User: How can a small binder fit a site that mixes aromatic rings and prolines with exposed backbone and acidic side chains? The target is a DUF985 domain-containing protein from Synechococcales.

Target: MDTPDNQAQSSDHTPREVVEQLIQDWNLHPHPEGGWYREMHRSPEQVTRSDGAQRSSITAILFLLDAESKSCWHAVHGADEIWIHLQGSPLSLWTLEPNGSEAFQHVLSLHQPLHAVRAGHWQAARTEGQYSLVSCCVGPGFQFEDFEMLRSRPAEQHPPGALPDLL

Starting minibinder: MVNYGAVIYQILFKLIRRYSKRYRRRHPEAGGISRREARRLRKRAAEAAERLLERAEEEGLTEEELMELFEREQ

The two are predicted to dock like this:
């Protein structure tokens, strides 16, 4: 499909305008820590985890982070979480073993679009530019019982590798 | 002392979702929640959650009782 003859005006969108358009186009909701998200899928199929918990087989969200927002250190227990880069600047995804002394950086982009965070590992993220749009898929599917913010733990229980600016 | 972290985070999600729905009903032409509005809604949710947390700590509530208190007051 050819672009309209009004190319200059269509290319004048600022990153802020792109973010607002994405929020509108995908009907995204504010995330408590910053950014915007929306659950795109929650499978009606159920599975039983090895610990006996019943969950949807898989859930998926869209997640939009702009330059002023971040995903703070958190863990999803009992389920893996896959991050998939969709649009925008590269995204820094940091991972940390449950008691790890060093966080590892994974830069997601169109060239390296996917990383899986293991169940119970700490994760945090920030865009490297003006915005990043990703999908986050959790299997078995996400429930709040599995979610833990690192900052909810006493500071003496924080893994040594947890970068303080992502708490 | 009970660790309310997970329940408080869940309450924050519910509050922001509720405030977002209310905002959209009042501003049907807006199309979404902008950066400025999102900042405002997050602040409001944080303040409300903090008040619930303070009350839960004062009354010695369990996580389940805190969630019940939240749901009852909404």
């Amino acid at each position: 499909m050819d672009t309209p003859d009004n190319q200059a005006q269509s290319s004048d969108h600022t990153p802020r305008e792109v973010v607002e358009q994405l929020i509108q186009d995908w009907n995204l909701h504010p995330h408590p820590e910053g950014g915007w998200y929306r659950e795109m899928h929650r499978s009606p199929e159920q599975v039983t985890r090895s610990d006996g918990a019943q969950r949807s087989s898989i859930t998926a969200i869209l997640f939009l982070l702009d330059a002023e927002s971040k995903s703070c250190w958190h863990a999803v227990h009992g389920a893996d979480e896959i991050w998939i880069h969709l649009q925008g600047s590269p995204l820094s995804l940091w991972t940390l073993e449950p008691n790890g002394s060093e966080a590892f950086q994974h830069v997601l982009s169109l060239h390296q679009p996917l990383h899986a965070v293991r169940a119970g590992h700490w994760q945090a993220a920030r865009t490297e530019g003006q915005y990043s749009l990703v999908s986050c898929c959790v299997g078995p599917g996400f429930q709040f019982e599995d979610f833990e913010m690192l900052r909810s733990r006493p500071a003496e229980q924080h893994p040594p590798g947890a970068l303080p600016d992502l708490l | 002392m009970v660790n309310y972290g997970a329940v408080i985070y869940q309450i924050l999600f519910k509050l922001i979702r509720r405030y977002s729905k209310r905002y959209r009903r009042r501003h049907p032409e807006a199309g979404g929640i902008s950066r400025r509005e999102a900042r405002r809604l997050r602040k409001r949710a944080a303040e409300a959650a903090e008040r619930l947390l303070e009350r839960a700590e004062e009354e010695g509530l369990t996580e389940e009782e805190l969630m019940e208190l939240f749901e009852r007051e909404q």

Model: It has to cover nonpolar surface while giving partners to any polar groups it shields from water. Every structure and outcome here is computed, with no experiment to confirm it.

User: Compare each mutant with the best design so far. What do the binder changes p.Asn3Arg and p.Arg42Val do together?

Model: The calculation strongly disfavors them. Binder Asn3, in a loop, only grazes target Ser152, whereas Arg42, in helix 2, hydrogen-bonds to the backbone of target His31 and Gly35. Valine cannot make those bonds, which may be why no reliable complex is predicted, though either change could contribute.

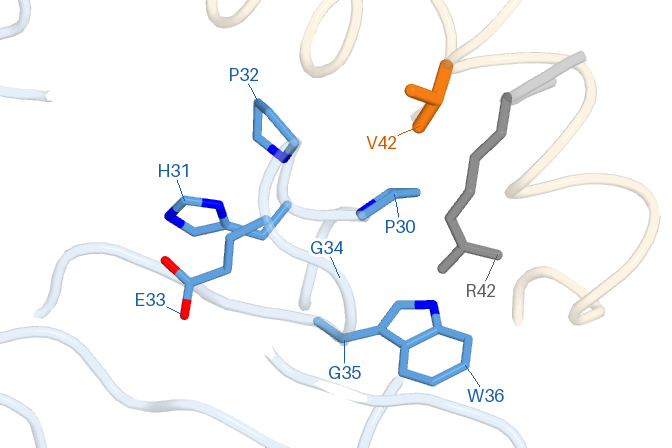
p.Arg42Val beside target Pro30 through Trp36, with the old side chain gray, the new one orange and target residues blue. Each close-up shows one of several predicted models, with close polar atoms joined by dashes; the description keeps to bonds found in a majority of the models.

User: And p.Arg24Thr, in helix 1?

Model: The calculation is indifferent, so arginine stays. Its hydrogen bonds to target Asn27 and the Leu28 backbone give way to a faint contact with target His29. The backbone of binder Gly32 and Ile33 picks up both lost partners, which may compensate.

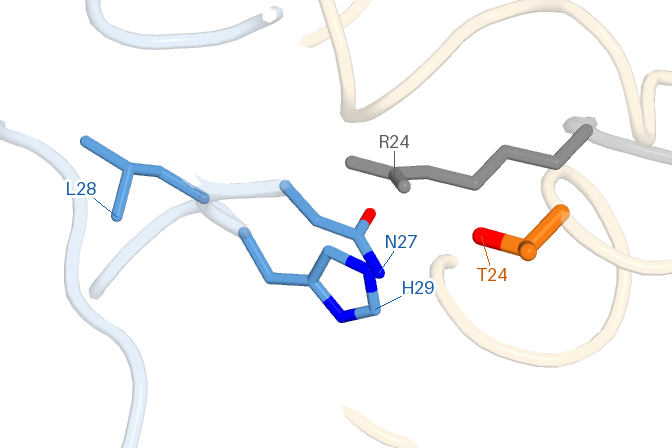
p.Arg24Thr with target Asn27, Leu28 and His29.

User: What about p.Tyr9Arg with p.Arg24Pro?

Model: This mutant is heavily disfavored and cannot be placed with confidence. Binder Tyr9, in helix 1, hydrogen-bonds to target Glu33 and rests against Phe147 and Met149. Arginine would bring charge to that greasy patch, while proline could distort the helix; the two effects cannot be separated.

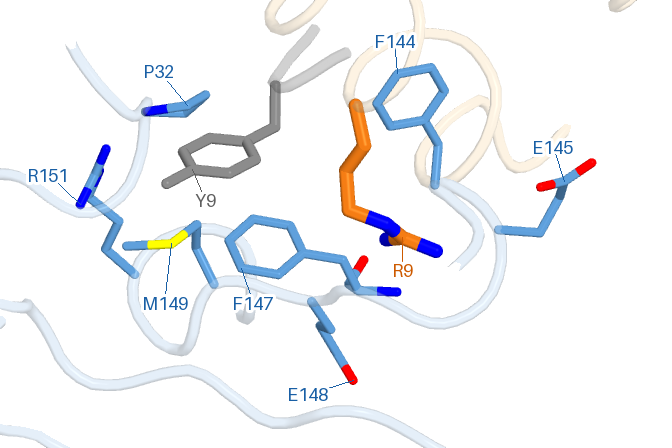
p.Tyr9Arg near target Phe144, Phe147 and Met149.

User: How do p.Ser20Phe and p.Arg35Tyr fare?

Model: They are disfavored, leaving the binding mode uncertain. Binder Arg35, in helix 2, lies against target Trp36 and forms salt bridges with Asp66 and Glu68, which neutral tyrosine cannot replace. Phenylalanine might also crowd the spot where binder Ser20 skims target Pro30.

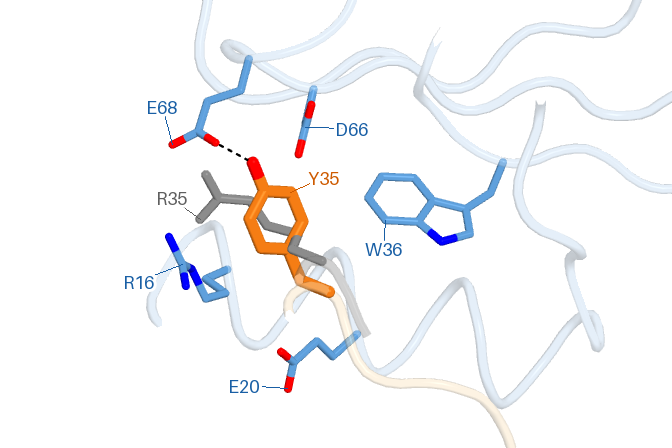
p.Arg35Tyr near target Trp36, Asp66 and Glu68.

User: What does p.Phe13Gln do?

Model: It is strongly disfavored. From helix 1, binder Phe13 nestles among target His31, Pro32, Tyr37 and Phe144. Flexible, polar glutamine probably matches these rings poorly, and no dependable arrangement emerges.

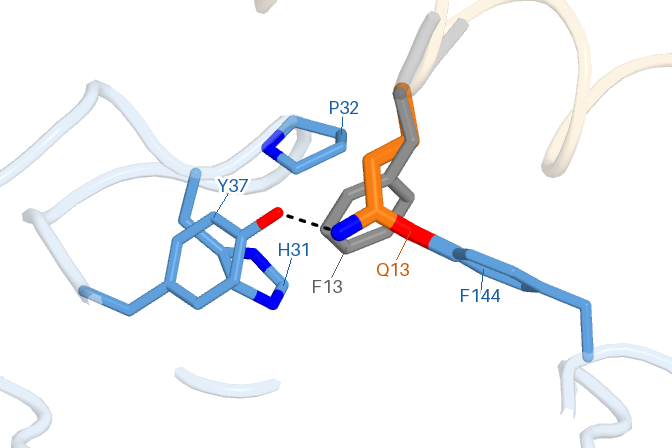
p.Phe13Gln among target His31, Pro32, Tyr37 and Phe144.

User: And p.Arg17Gln, one turn along?

Model: The calculation disfavors it. Arginine leans on target His29, while glutamine instead hydrogen-bonds to target Tyr37. The new bond apparently does not repay the loss of a long side chain against the histidine.

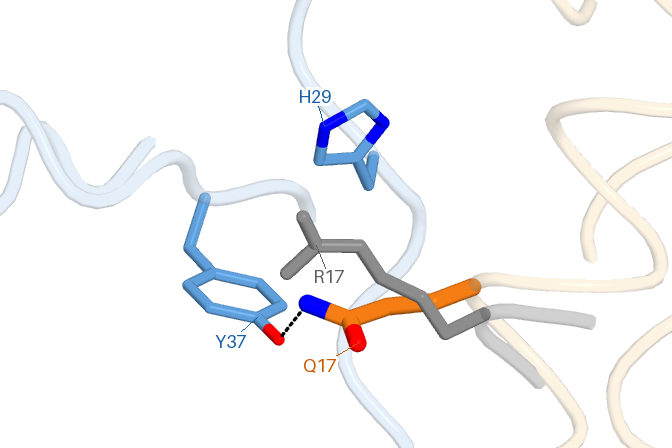
p.Arg17Gln with target His29 and Tyr37.

User: What happens with p.Ile16Lys?

Model: It is disfavored by a wide margin, with no trustworthy placement. Binder Ile16, in helix 1, covers target Pro30 and Pro32. Their nonpolar rings probably offer nothing to offset burying lysine's charge.

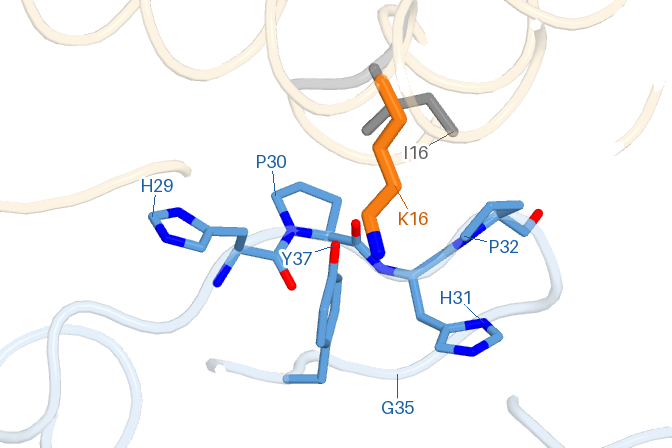
p.Ile16Lys laid onto the earlier design's pose, near target Pro30 and Pro32.

User: How about p.Phe13Tyr?

Model: This change is disfavored. The ring keeps target Pro32 and Phe144 but loses His31 and Tyr37, although binder Arg35 gains contact with target Glu20. Accommodating the hydroxyl may shift the ring in this design.

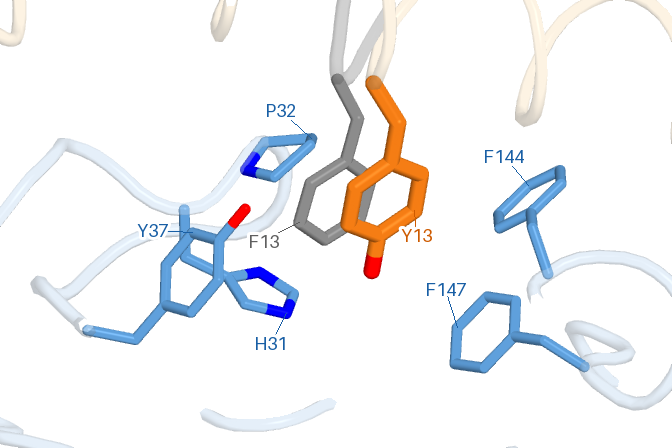
p.Phe13Tyr among target His31, Pro32, Tyr37 and Phe144.

User: And p.Arg42Leu alone?

Model: The calculation strongly disfavors it and finds no convincing complex. Leucine can supply bulk near target Gly34 but no hydrogen bonds to the neighboring backbone. This single change suggests that arginine's reach and polar tip matter.

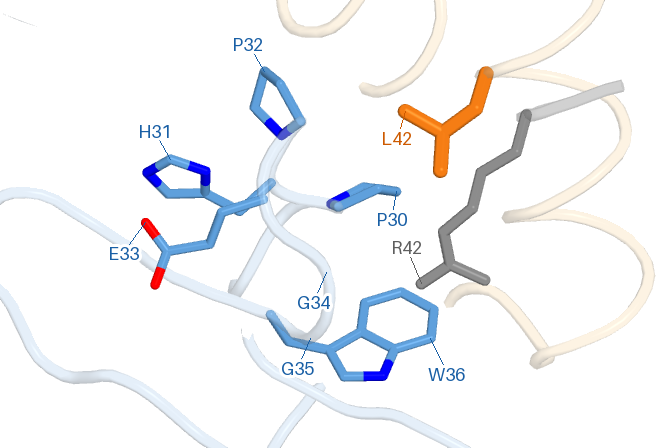
p.Arg42Leu beside target His31, Gly34 and Gly35.

User: What about p.Arg39Lys, in helix 2?

Model: It comes out about level and is not kept. Arginine's salt bridge to target Glu68 disappears, and lysine finds no lasting partner, so that bridge seems to contribute little.

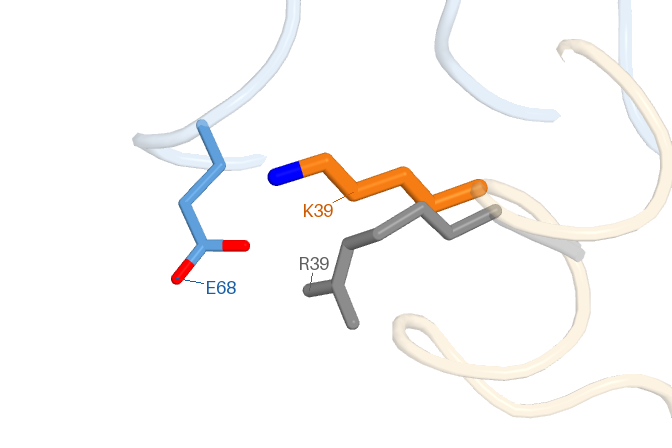
p.Arg39Lys with target Glu68.

User: What does p.Ile33Val do in the loop between the helices?

Model: It is favored by the calculation and carried forward. Like isoleucine, the smaller valine touches target Pro30 and hydrogen-bonds through its backbone to target Trp36. Binder Arg35 gains packing against target Asp66 but loses its Glu68 salt bridge. These contacts do not clearly explain the gain.

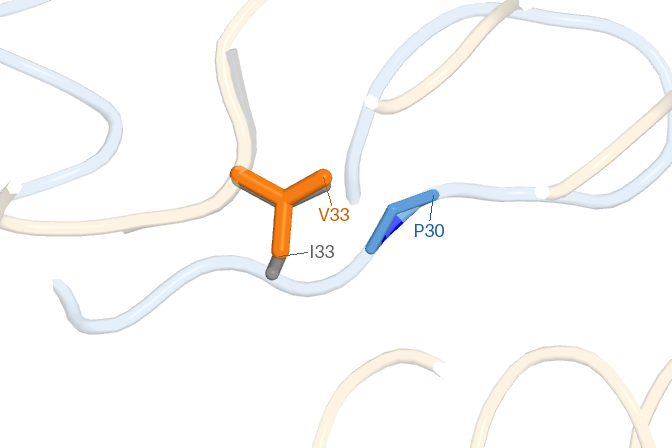
p.Ile33Val with target Pro30.

User: And p.Gly5Leu with p.Ala6Asp, early in helix 1?

Model: The pair is disfavored relative to the Val33 design. Leucine firms up glycine's faint contact with target Ser152, while position 6 goes from brushing target Phe147 to brushing Ser152. Binder Leu12 loses target Pro32, and binder Arg35 its packing against Asp66, perhaps because the binder shifts.

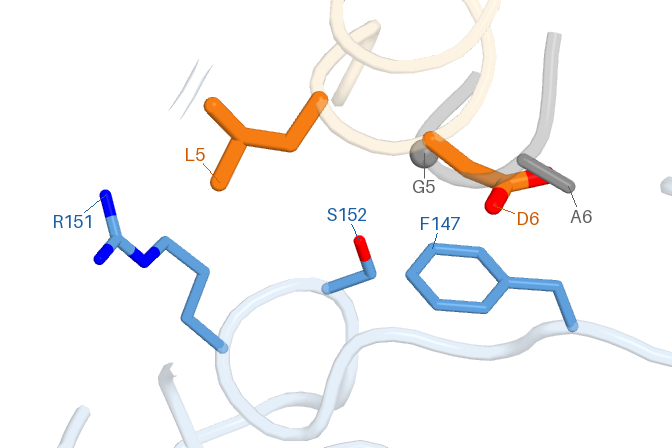
p.Gly5Leu and p.Ala6Asp near target Phe147, Arg151 and Ser152.

User: How do p.Tyr9Ile and p.Gln10Glu fare?

Model: The calculation favors them, and both join Val33. Isoleucine keeps target Phe147 and Met149 but gives up tyrosine's contacts with Glu33 and Phe144; glutamate, like glutamine, rests on target Phe144. Binder Arg35 now packs against target Glu68 instead of Asp66 and loses its backbone hydrogen bond to Glu20. A compact hydrophobe may suffice at position 9, but neither change can be credited alone.

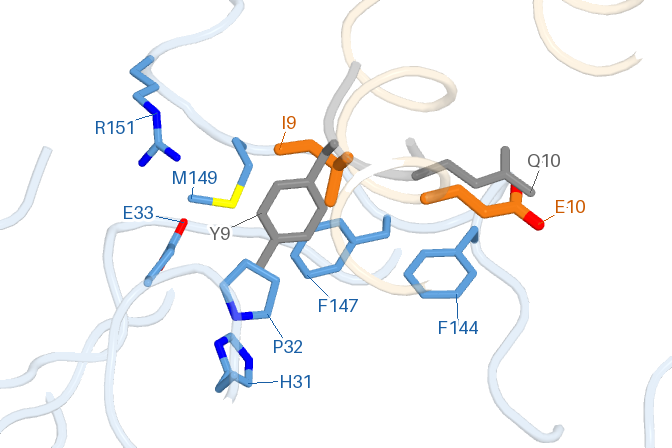
p.Tyr9Ile and p.Gln10Glu near target Glu33, Phe144, Phe147 and Met149.

User: What about p.Ala45Gly, in helix 2?

Model: It is favored, giving a new best design so far. Neither residue has a persistent contact with the target, and glycine usually destabilizes helices, so the result is unexplained.

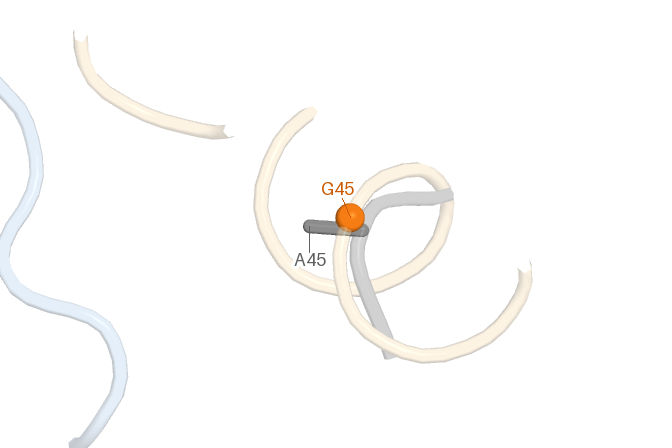
p.Ala45Gly, with no target residue close enough to draw.

User: And p.Ala38Met, in the same helix?

Model: That mutant is strongly disfavored. Alanine fits against target Pro30 and Trp36; methionine keeps both and adds Gly35. Binder Ile9 gains target Phe144 and binder Ser20 gains Pro30, but Ser20 and its neighbor Lys21 lose target His29, including a hydrogen bond. The extra bulk plausibly pushes helix 1 out of position.

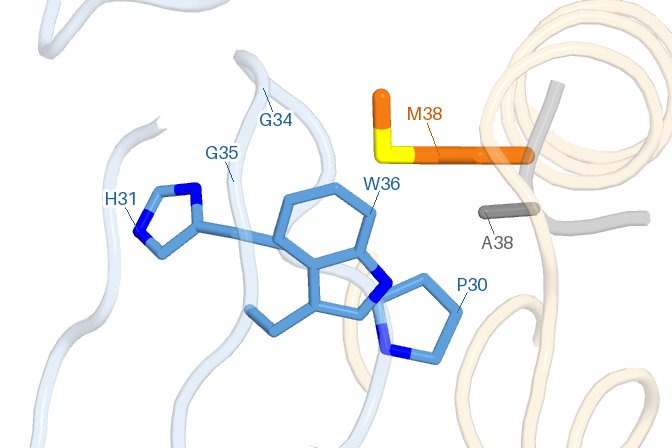
p.Ala38Met against target Pro30, Gly35 and Trp36.

User: What happens with p.Glu10Thr and p.Arg42Ser?

Model: They are sharply disfavored, and the binder's position becomes uncertain. Binder Glu10's contact with target Phe144 may matter, but serine is probably too short to reach the target backbone as Arg42 does, consistent with the other replacements there.

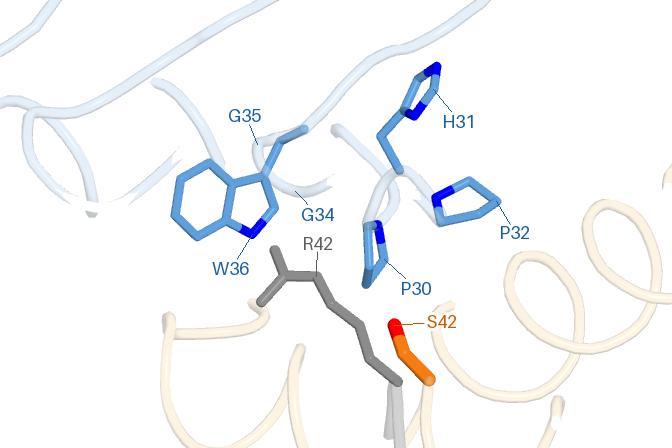
p.Arg42Ser beside target His31, Pro32, Gly34 and Gly35.

User: What does p.Phe13Tyr do in the current design?

Model: It is neither favored nor disfavored, so phenylalanine stays. Here tyrosine retains target His31, Pro32, Tyr37 and Phe144 and adds a hydrogen bond to His31, while binder Ile9 gains Phe144. The hydroxyl's cost seems to depend on the surrounding design.

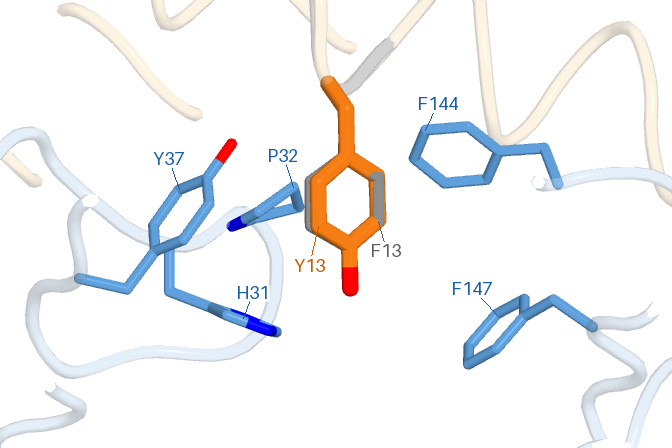
p.Phe13Tyr among target His31, Pro32, Tyr37 and Phe144.

User: Which design is best overall?

Model: The one carrying p.Tyr9Ile, p.Gln10Glu, p.Ile33Val and p.Ala45Gly. The calculation greatly favors it over the start and predicts its interface with confidence.

Final sequence: MVNYGAVIIEILFKLIRRYSKRYRRRHPEAGGVSRREARRLRKRGAEAAERLLERAEEEGLTEEELMELFEREQ

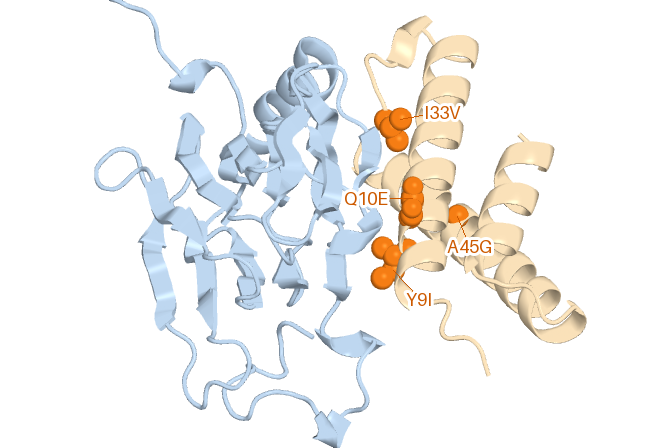
The final complex, with the target pale blue, the binder pale orange and side chains that differ from the start as orange spheres.

User: What does this target want from a binder?

Model: The predictions favor a nonpolar face on helix 1: Phe13 among the target's rings, Leu12 and Ile16 over its prolines, and Ile9 on target Phe147 and Met149, accompanied by Glu10. Against target His29, they prefer arginine to glutamine at binder position 17. In the loop, they favor valine over isoleucine at 33, its backbone bonded to target Trp36.

On helix 2, they favor Arg42 for bonding to the target backbone, a small residue at 38 and, on evidence from a paired change only, Arg35 beside target Asp66 and Glu68. Gly45 helps for no evident reason, while binder positions 24 and 39 tolerate threonine and lysine respectively. The predictions argue most clearly against swapping hydrophobic for polar side chains at 13 and 16, adding bulk at 38 and removing the arginine at 42.